Interviewer: The target is a phage XkdN-like protein from Peptostreptococcaceae, possibly just one domain of it, and the binder is a 69-residue minibinder.

The target sequence is: MARNMEVITIEDILKRKEFFKNKKKEIKKLYVKSIDACIVVEKPDKELLFDVQEMDEEFADSYLVYECLKEPNLHSPEVLEAFKDKIKEPTDILFEIFDTFEVADIARKLVAMSGYDGVEEVEELKK

The starting design is: MAEEVREMLERARTREELVEALKEARKRRLIKGPDYHRLVFLAYKYGDPDRVSEELVEEVIEAVEEAEQ

Predicted structure:
């Protein structure tokens, strides 16, 4: 489909409110080889991305994945009850399911979902 | 701490009531996500579905006060 080269207007934005709402809630299905299964993650919001920048790097990855992983839902009462005696912190649940570097890999994909390289300069406005 | 959230915490008698108070604390930005998840986890680790002790509630109240921005 050809690119739309028209400048977006406030009217366009307001007519497309549902599109922009859904853009924030982008989800992806990721295959995890070690468990031979897929997971579903949701794009991190702006607040979460800024918060993780201030965290210790190892914890930041775990926390980002913990917040954004939608399937399986690790926040559910069933999961919390099942793991309460096996872990010390909620994010430890991730390492009951995933290998250490798989968590880091998922975190990197979540950051990539947030718009890296999504903007290009066009020539005409310079005139 | 916001008075409404303190009242919710002080009145909590079940694990669900304690978690609801913590959800409100996060919504009002009294605590950040990591503290919220840690405190919800404590509610599951040390609370029962139909009863939470006064000691657990007091520990949670103290933690929310310490985590406030």
């Amino acid at each position: 489909m050809a690119r739309n080269m028209e400048v977006i207007t406030i009217e366009d934005i307001l007519k497309r409110k549902e599109f922009f709402k859904n853009k924030k809630k982008e989800i992806k299905k990721l295959y995890v080889k070690s468990i031979d299964a897929c997971i579903v993650v949701e794009k991190p919001d702006k607040e979460l991305l800024f918060d993780v920048q201030e965290m210790d790097e190892e914890f930041a990855d775990s926390y980002l994945v913990y917040e954004c992983l939608k399937e399986p839902n690790l926040h559910s009462p069933e999961v919390l009850e099942a793991f309460k005696d096996k872990i010390k912190e909620p994010t430890d649940i991730l390492f009951e399911i995933f290998d250490t570097f798989e968590v880091a890999d998922i975190a990197r994909k979540l950051v990539a979902m947030s718009g890296y390289d999504g903007v290009e300069e066009v020539e005409e406005l310079k005139k | 701490m916001a008075e409404e959230v303190r009242e919710m915490l002080e009145r909590a008698r079940t694990r669900e009531e304690l978690v609801e108070a913590l959800k409100e604390a996060r919504k009002r930005r009294l605590i950040k996500g990591p503290d919220y998840h840690r405190l919800v986890f404590l509610a599951y680790k040390y609370g029962d579905p139909d009863r939470v002790s006064e000691e657990l509630v007091e520990e949670v109240i103290e933690a929310v006060e310490e985590a406030e921005q």

How does it sit?

Designer: Mostly through its third helix. Binder P34 rests on target M55, F59 and Y63. Binder H37 lies against Y63, Y66, E67 and P90 and hydrogen-bonds to E67. Further along, binder F41 meets target K84, I87, K88 and P90, binder Y44 covers P77 and L80, and binder K45 hydrogen-bonds to the backbone of K84. From helix 2 and the following loop, binder R15, R26 and R29 form salt bridges with target E81, E67 and E47, respectively. All the structures and binding effects we discuss are computed, not measured.

Interviewer: With that design as the reference, what does the swap F41D do?

Designer: Predicted affinity falls sharply, and the binder has no reliable pose. The phenylalanine covers target I87 and P90, beside K84 and K88. Aspartate is short and charged, so it probably leaves that greasy surface uncovered while being costly to remove from water.

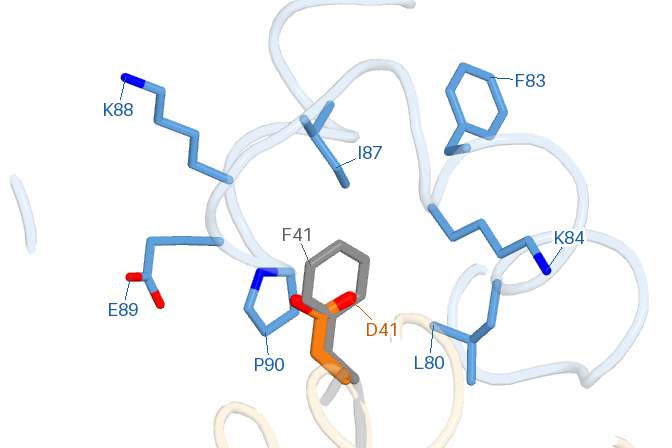
F41D laid onto the reference pose near target K84, I87 and P90, with the old side chain gray, the new one orange and target residues blue. In every panel, a dashed line is a polar contact in that particular model; only those that persist from model to model count as bonds in the text.

Interviewer: What about H37R?

Designer: It is predicted to be beneficial and becomes the reference. Arginine gives up target Y63 and P90, stays against Y66, makes a salt bridge with E67 and hydrogen-bonds to H75. Its reach and positive charge seem to suit that acidic spot. Meanwhile, binder R26 switches from target E67 to E47, and binder K45 adds a hydrogen bond to the backbone of I87.

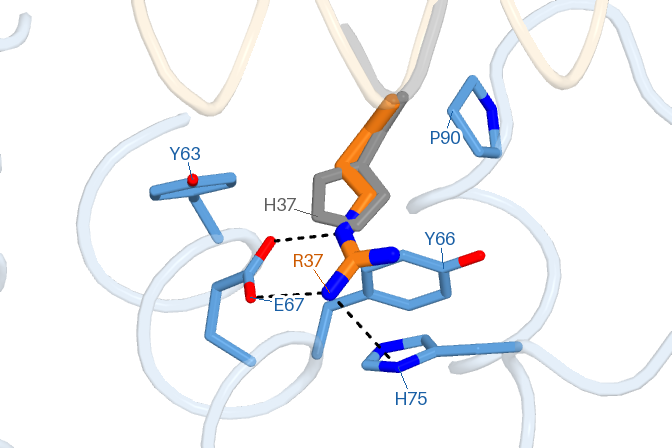
H37R with target Y66, E67 and H75.

Interviewer: The next step is R15N+P34V+F41V.

Designer: That scores far below the reference, with no dependable pose. Asparagine cannot keep binder R15's salt bridge to target E81, and valine at 41 offers much less surface than phenylalanine. The contact with target M55, F59 and Y63 is altered too, so no single swap can be blamed.

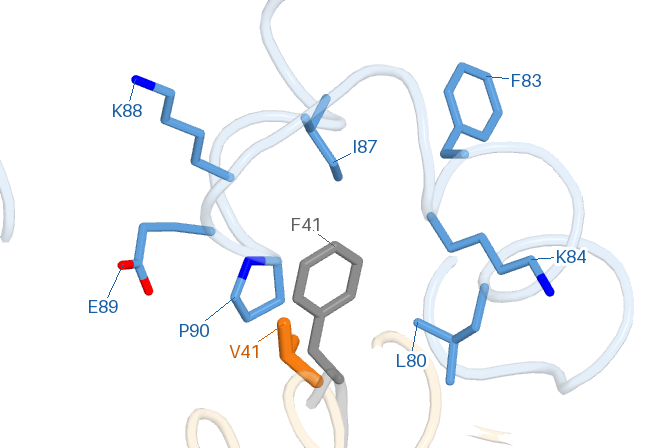
F41V laid onto the reference pose near target K84, I87 and P90.

Interviewer: And R37Y?

Designer: Predicted affinity is lower. Tyrosine spreads across target Y63, Y66, E67, H75 and P90, but offers E67 a hydrogen bond in place of the salt bridge. Binder R26 returns to E67, and binder K45 lets go of I87. Charge pairing appears to be worth more here than broad coverage.

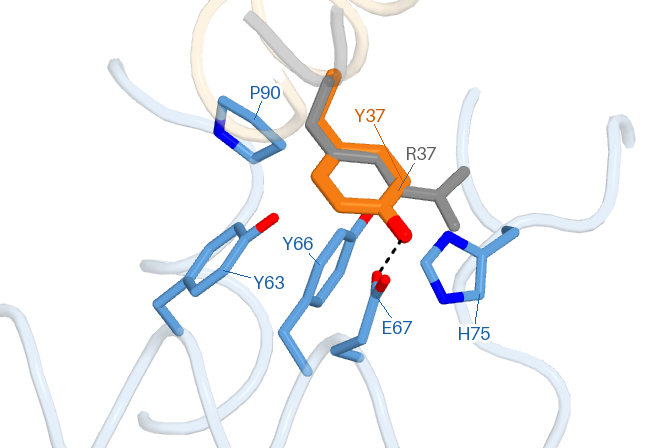
R37Y with target Y63, Y66, E67 and H75.

Interviewer: How does F41H fare?

Designer: It is predicted to be neutral, so phenylalanine stays. Histidine keeps target K84, I87 and P90 while dropping K88 and E89. Binder K45 loses its backbone hydrogen bonds, but binder R37 reaches P90 and Y44 reaches E81. A flat ring seems able to cover this patch even when it is somewhat polar.

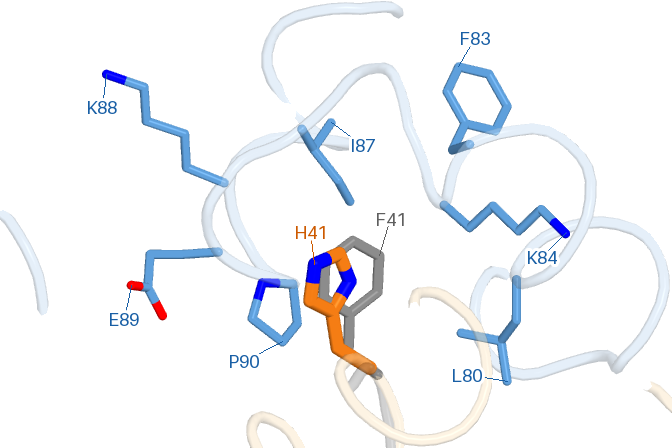
F41H with target K84, I87 and P90.

Interviewer: What happens with V40M?

Designer: Predicted affinity falls. The valine only grazes target L80, and methionine finds no lasting contact. Elsewhere, binder P34 slips off target F59, and K45 settles against K84 but loses its bond to I87. The longer side chain may disturb how the helix sits.

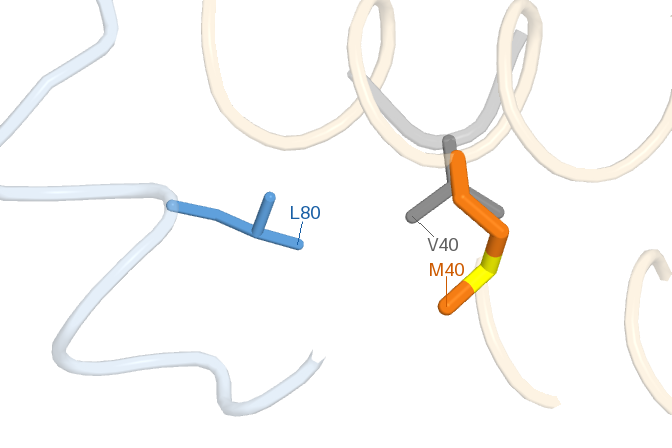
V40M with target L80.

Interviewer: Take K45D.

Designer: It is predicted to be strongly deleterious, and no convincing pose remains. The lysine donates hydrogen bonds to the backbone at target K84 and I87. Aspartate cannot donate in that way, and its negative charge would probably be unwelcome beside backbone carbonyl oxygens.

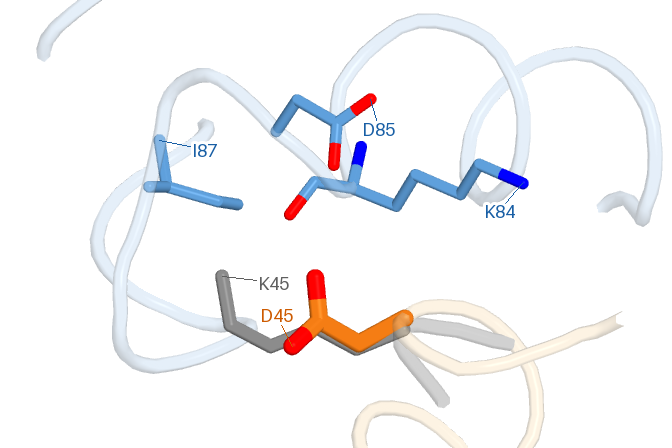
K45D laid onto the reference pose near target K84, D85 and I87.

Interviewer: And R15K+R37H+Y44F?

Designer: Predicted affinity is much lower, and the pose is uncertain. Histidine undoes the gain at 37, lysine changes the partner of target E81, and phenylalanine removes a hydroxyl near target P77 and L80. The starting design holds its pose with H37, so that reversal alone is unlikely to explain everything. Individually conservative swaps need not be safe together.

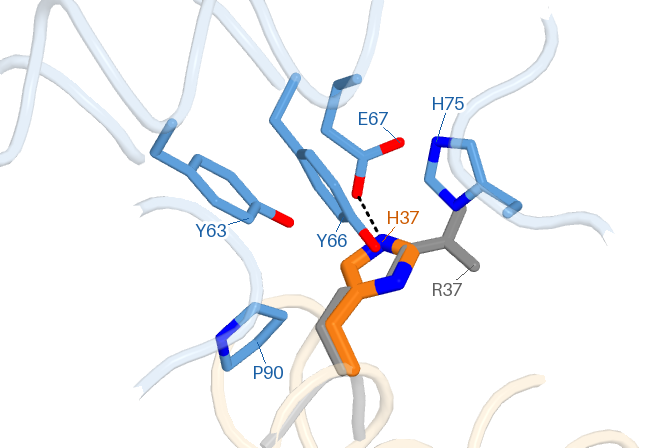
R37H with target Y66, E67 and H75.

Interviewer: What of G33Y+P34Y+R37Q?

Designer: The combination scores far below the reference. Binder G33 only brushes target Y63, whereas Y33 reaches E47, L48 and E67 and hydrogen-bonds to target D45. Binder Y34 keeps M55 and Y63 but misses F59. Binder Q37 hydrogen-bonds to E67 and H75 without a salt bridge. The lost charge or crowding by the rings could be responsible, though the new contacts alone would not suggest such a drop.

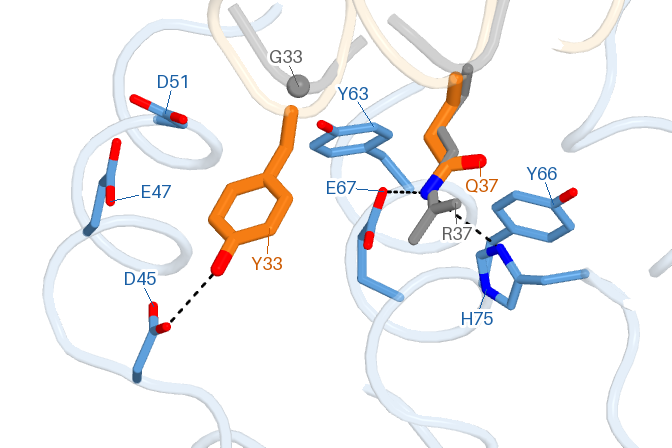
R37Q and G33Y with target D45, E47, E67 and H75.

Interviewer: Next comes K23E+F41L+E58Q.

Designer: Predicted affinity rises, and all three swaps carry forward. Leucine fits against target K84, I87, E89 and P90, giving up K88, while binder R37 gains P90 and K45 leans on K84. Binder positions 23 and 58 have no sustained target contact before or after. A snugger fit by leucine is plausible, but this step does not isolate it.

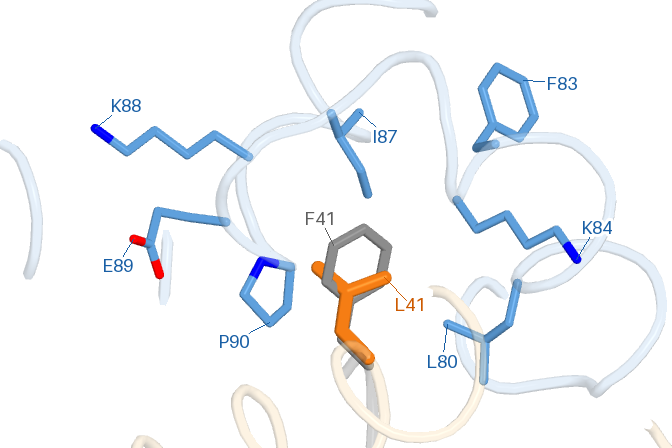
F41L with target K84, I87, E89 and P90.

Interviewer: What does P34V do by itself?

Designer: It scores above the reference and replaces it. Valine keeps the hydrophobic patch of target M55, F59 and Y63 and adds a hydrogen bond from the binder backbone to Y63. Proline has no amide hydrogen to donate, so freeing that group may be the advantage. Binder R29, R37 and R38 also close up against target E47, E67 and E89. The earlier loss with R15N+P34V+F41V therefore probably comes from the other swaps.

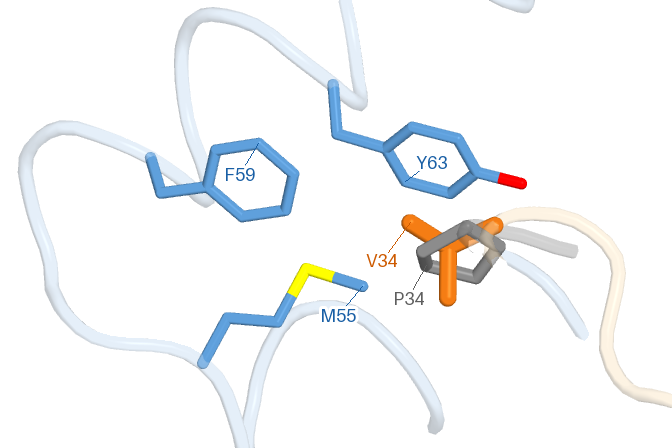
P34V with target M55, F59 and Y63.

Interviewer: And V34I?

Designer: Predicted affinity is essentially unchanged, and valine stays. Isoleucine meets the same target residues and keeps the backbone bond to Y63, although binder R38 no longer rests on E89. The extra carbon seems to add nothing useful.

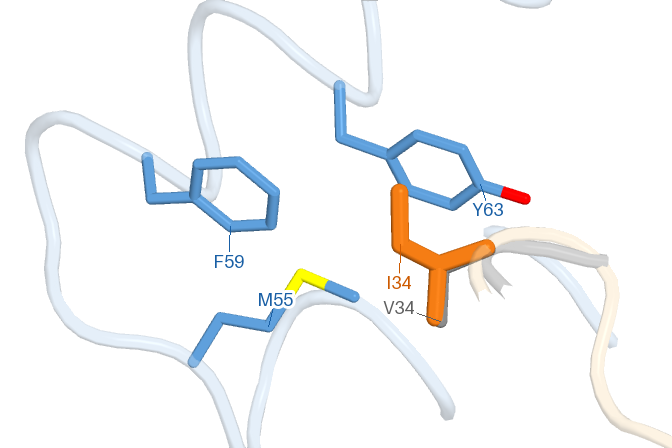
V34I with target M55, F59 and Y63.

Interviewer: How about R26K+K32E+K45V?

Designer: Predicted affinity falls steeply, with no trustworthy pose. In the reference, binder R26 pairs with target E47 and binder K32 with E54. K32E turns attraction into likely repulsion, R26K keeps the charge but shortens the reach, and valine at 45 cannot make lysine's bonds to the target backbone. Their separate effects are unknown.

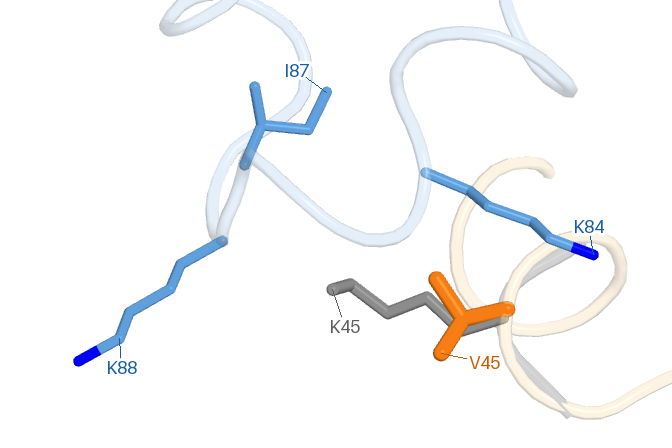
K45V laid onto the reference pose near target K84, I87 and K88.

Interviewer: What follows from L41Q?

Designer: The swap is predicted to be strongly deleterious, and the binder no longer settles into a clear pose. Glutamine is roughly leucine's size, but it brings a polar amide to target I87 and P90. Size alone seems insufficient at this position.

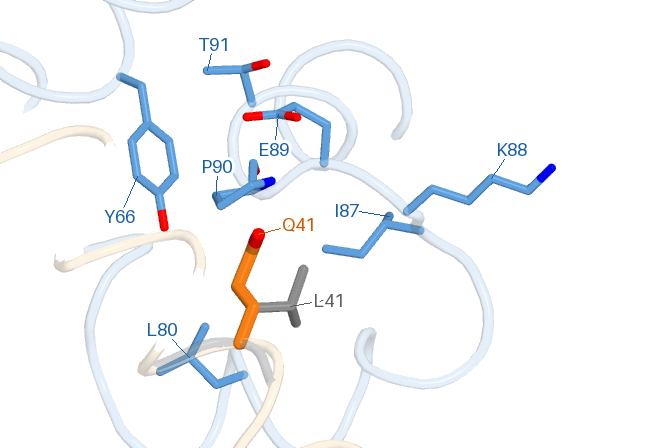
L41Q laid onto the reference pose near target L80, I87 and P90.

Interviewer: And L41N?

Designer: This too scores far below the reference and lacks a credible pose. Asparagine branches like leucine, but its amide would have to shed water against the same nonpolar surface. Together with aspartate, glutamine and histidine, it suggests that polarity is tolerated here only as part of a flat ring.

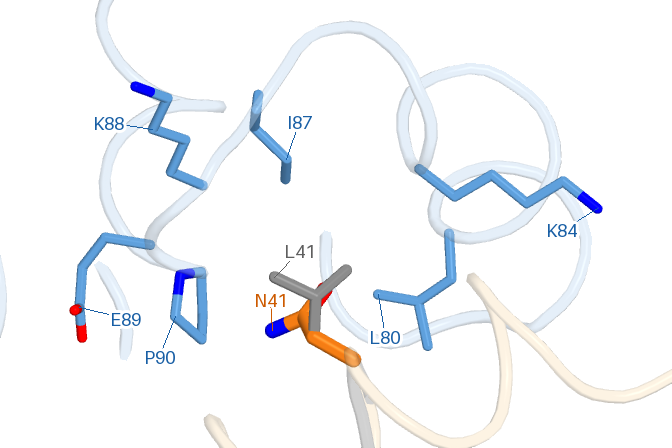
L41N laid onto the reference pose near target K84, I87 and P90.

Interviewer: Consider R37A.

Designer: Predicted affinity is lower. Alanine touches only target P90, abandoning Y66, H75 and the salt bridge with E67. Binder R29 and R38 also loosen against E47 and E89. The binder still docks, so arginine appears to strengthen the interface without being essential to the pose.

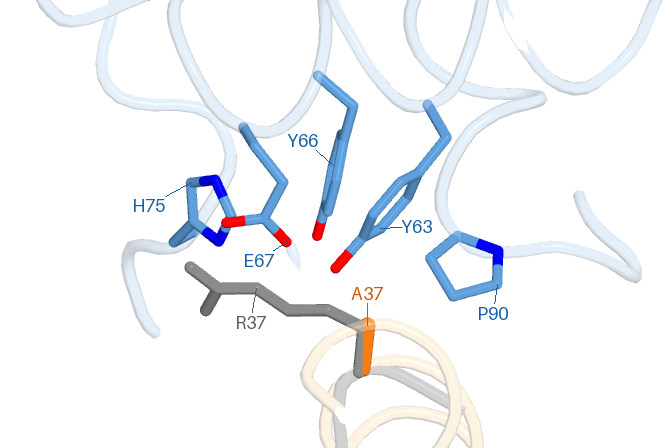
R37A with target Y66, E67, H75 and P90.

Interviewer: What about V40A?

Designer: Predicted affinity falls a long way. The faint contact with target L80 disappears, and binder R29 and R37 sit less closely on E47 and E67, although R37 gains a hydrogen bond to H75. Those changes hardly explain so large a loss. Since both methionine and alanine score below valine, its shape may support the binder's own packing.

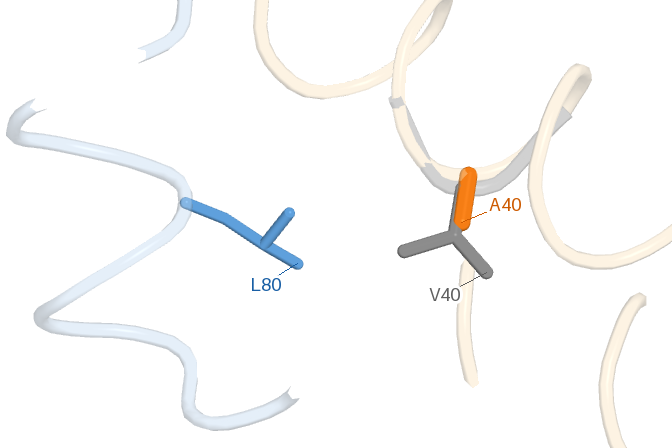
V40A with target L80.

Interviewer: And R38H?

Designer: It is predicted to be deleterious, so arginine stays. Binder R38 lies along target E89 and P90 and forms a salt bridge with E89. Histidine, shorter and mostly uncharged, only skims P90, so the lost reach and charge probably account for the drop.

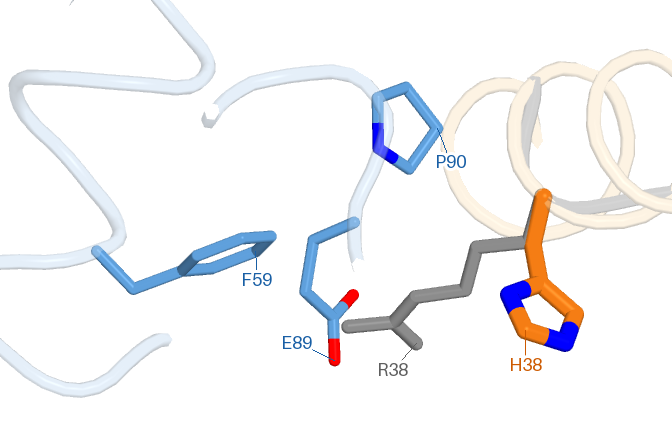
R38H with target F59, E89 and P90.

Interviewer: Which design comes out best overall?

Designer: The one carrying K23E+P34V+H37R+F41L+E58Q. Its predicted affinity is far higher than that of the starting design, and its interface is modelled with confidence.

Its sequence is: MAEEVREMLERARTREELVEALEEARKRRLIKGVDYRRLVLLAYKYGDPDRVSEELVQEVIEAVEEAEQ

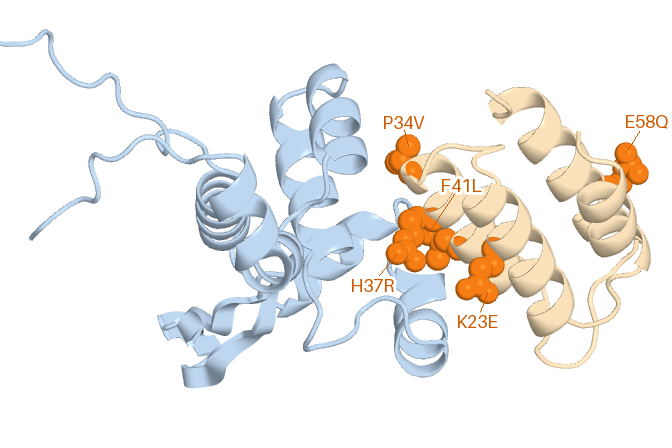
The final complex, with the target pale blue, the binder pale orange and side chains that differ from the start as orange spheres.

Interviewer: So what does this target want from a binder?

Designer: The predictions favor a helix with hydrophobic anchors and well-placed positive charges. Binder position 34 suits valine or isoleucine against target M55, F59 and Y63, with a backbone free to hydrogen-bond. Position 41 suits leucine or a flat ring over target I87 and P90. Arginines at binder 37 and 38 pair with target E67 and E89, and lysine at 45 reaches the backbone of K84 and I87. Valine is preferred at binder 40 despite its slight contact. Binder Y44 covers target P77 and L80, while R15, R26, R29 and K32 pair with surrounding glutamates, though none of these is changed alone.

The predictions argue against aspartate or amide side chains at binder 41, an acid at 45, alanine or methionine at 40, and giving up the charge at 37 or 38, even for a side chain that touches more of the target.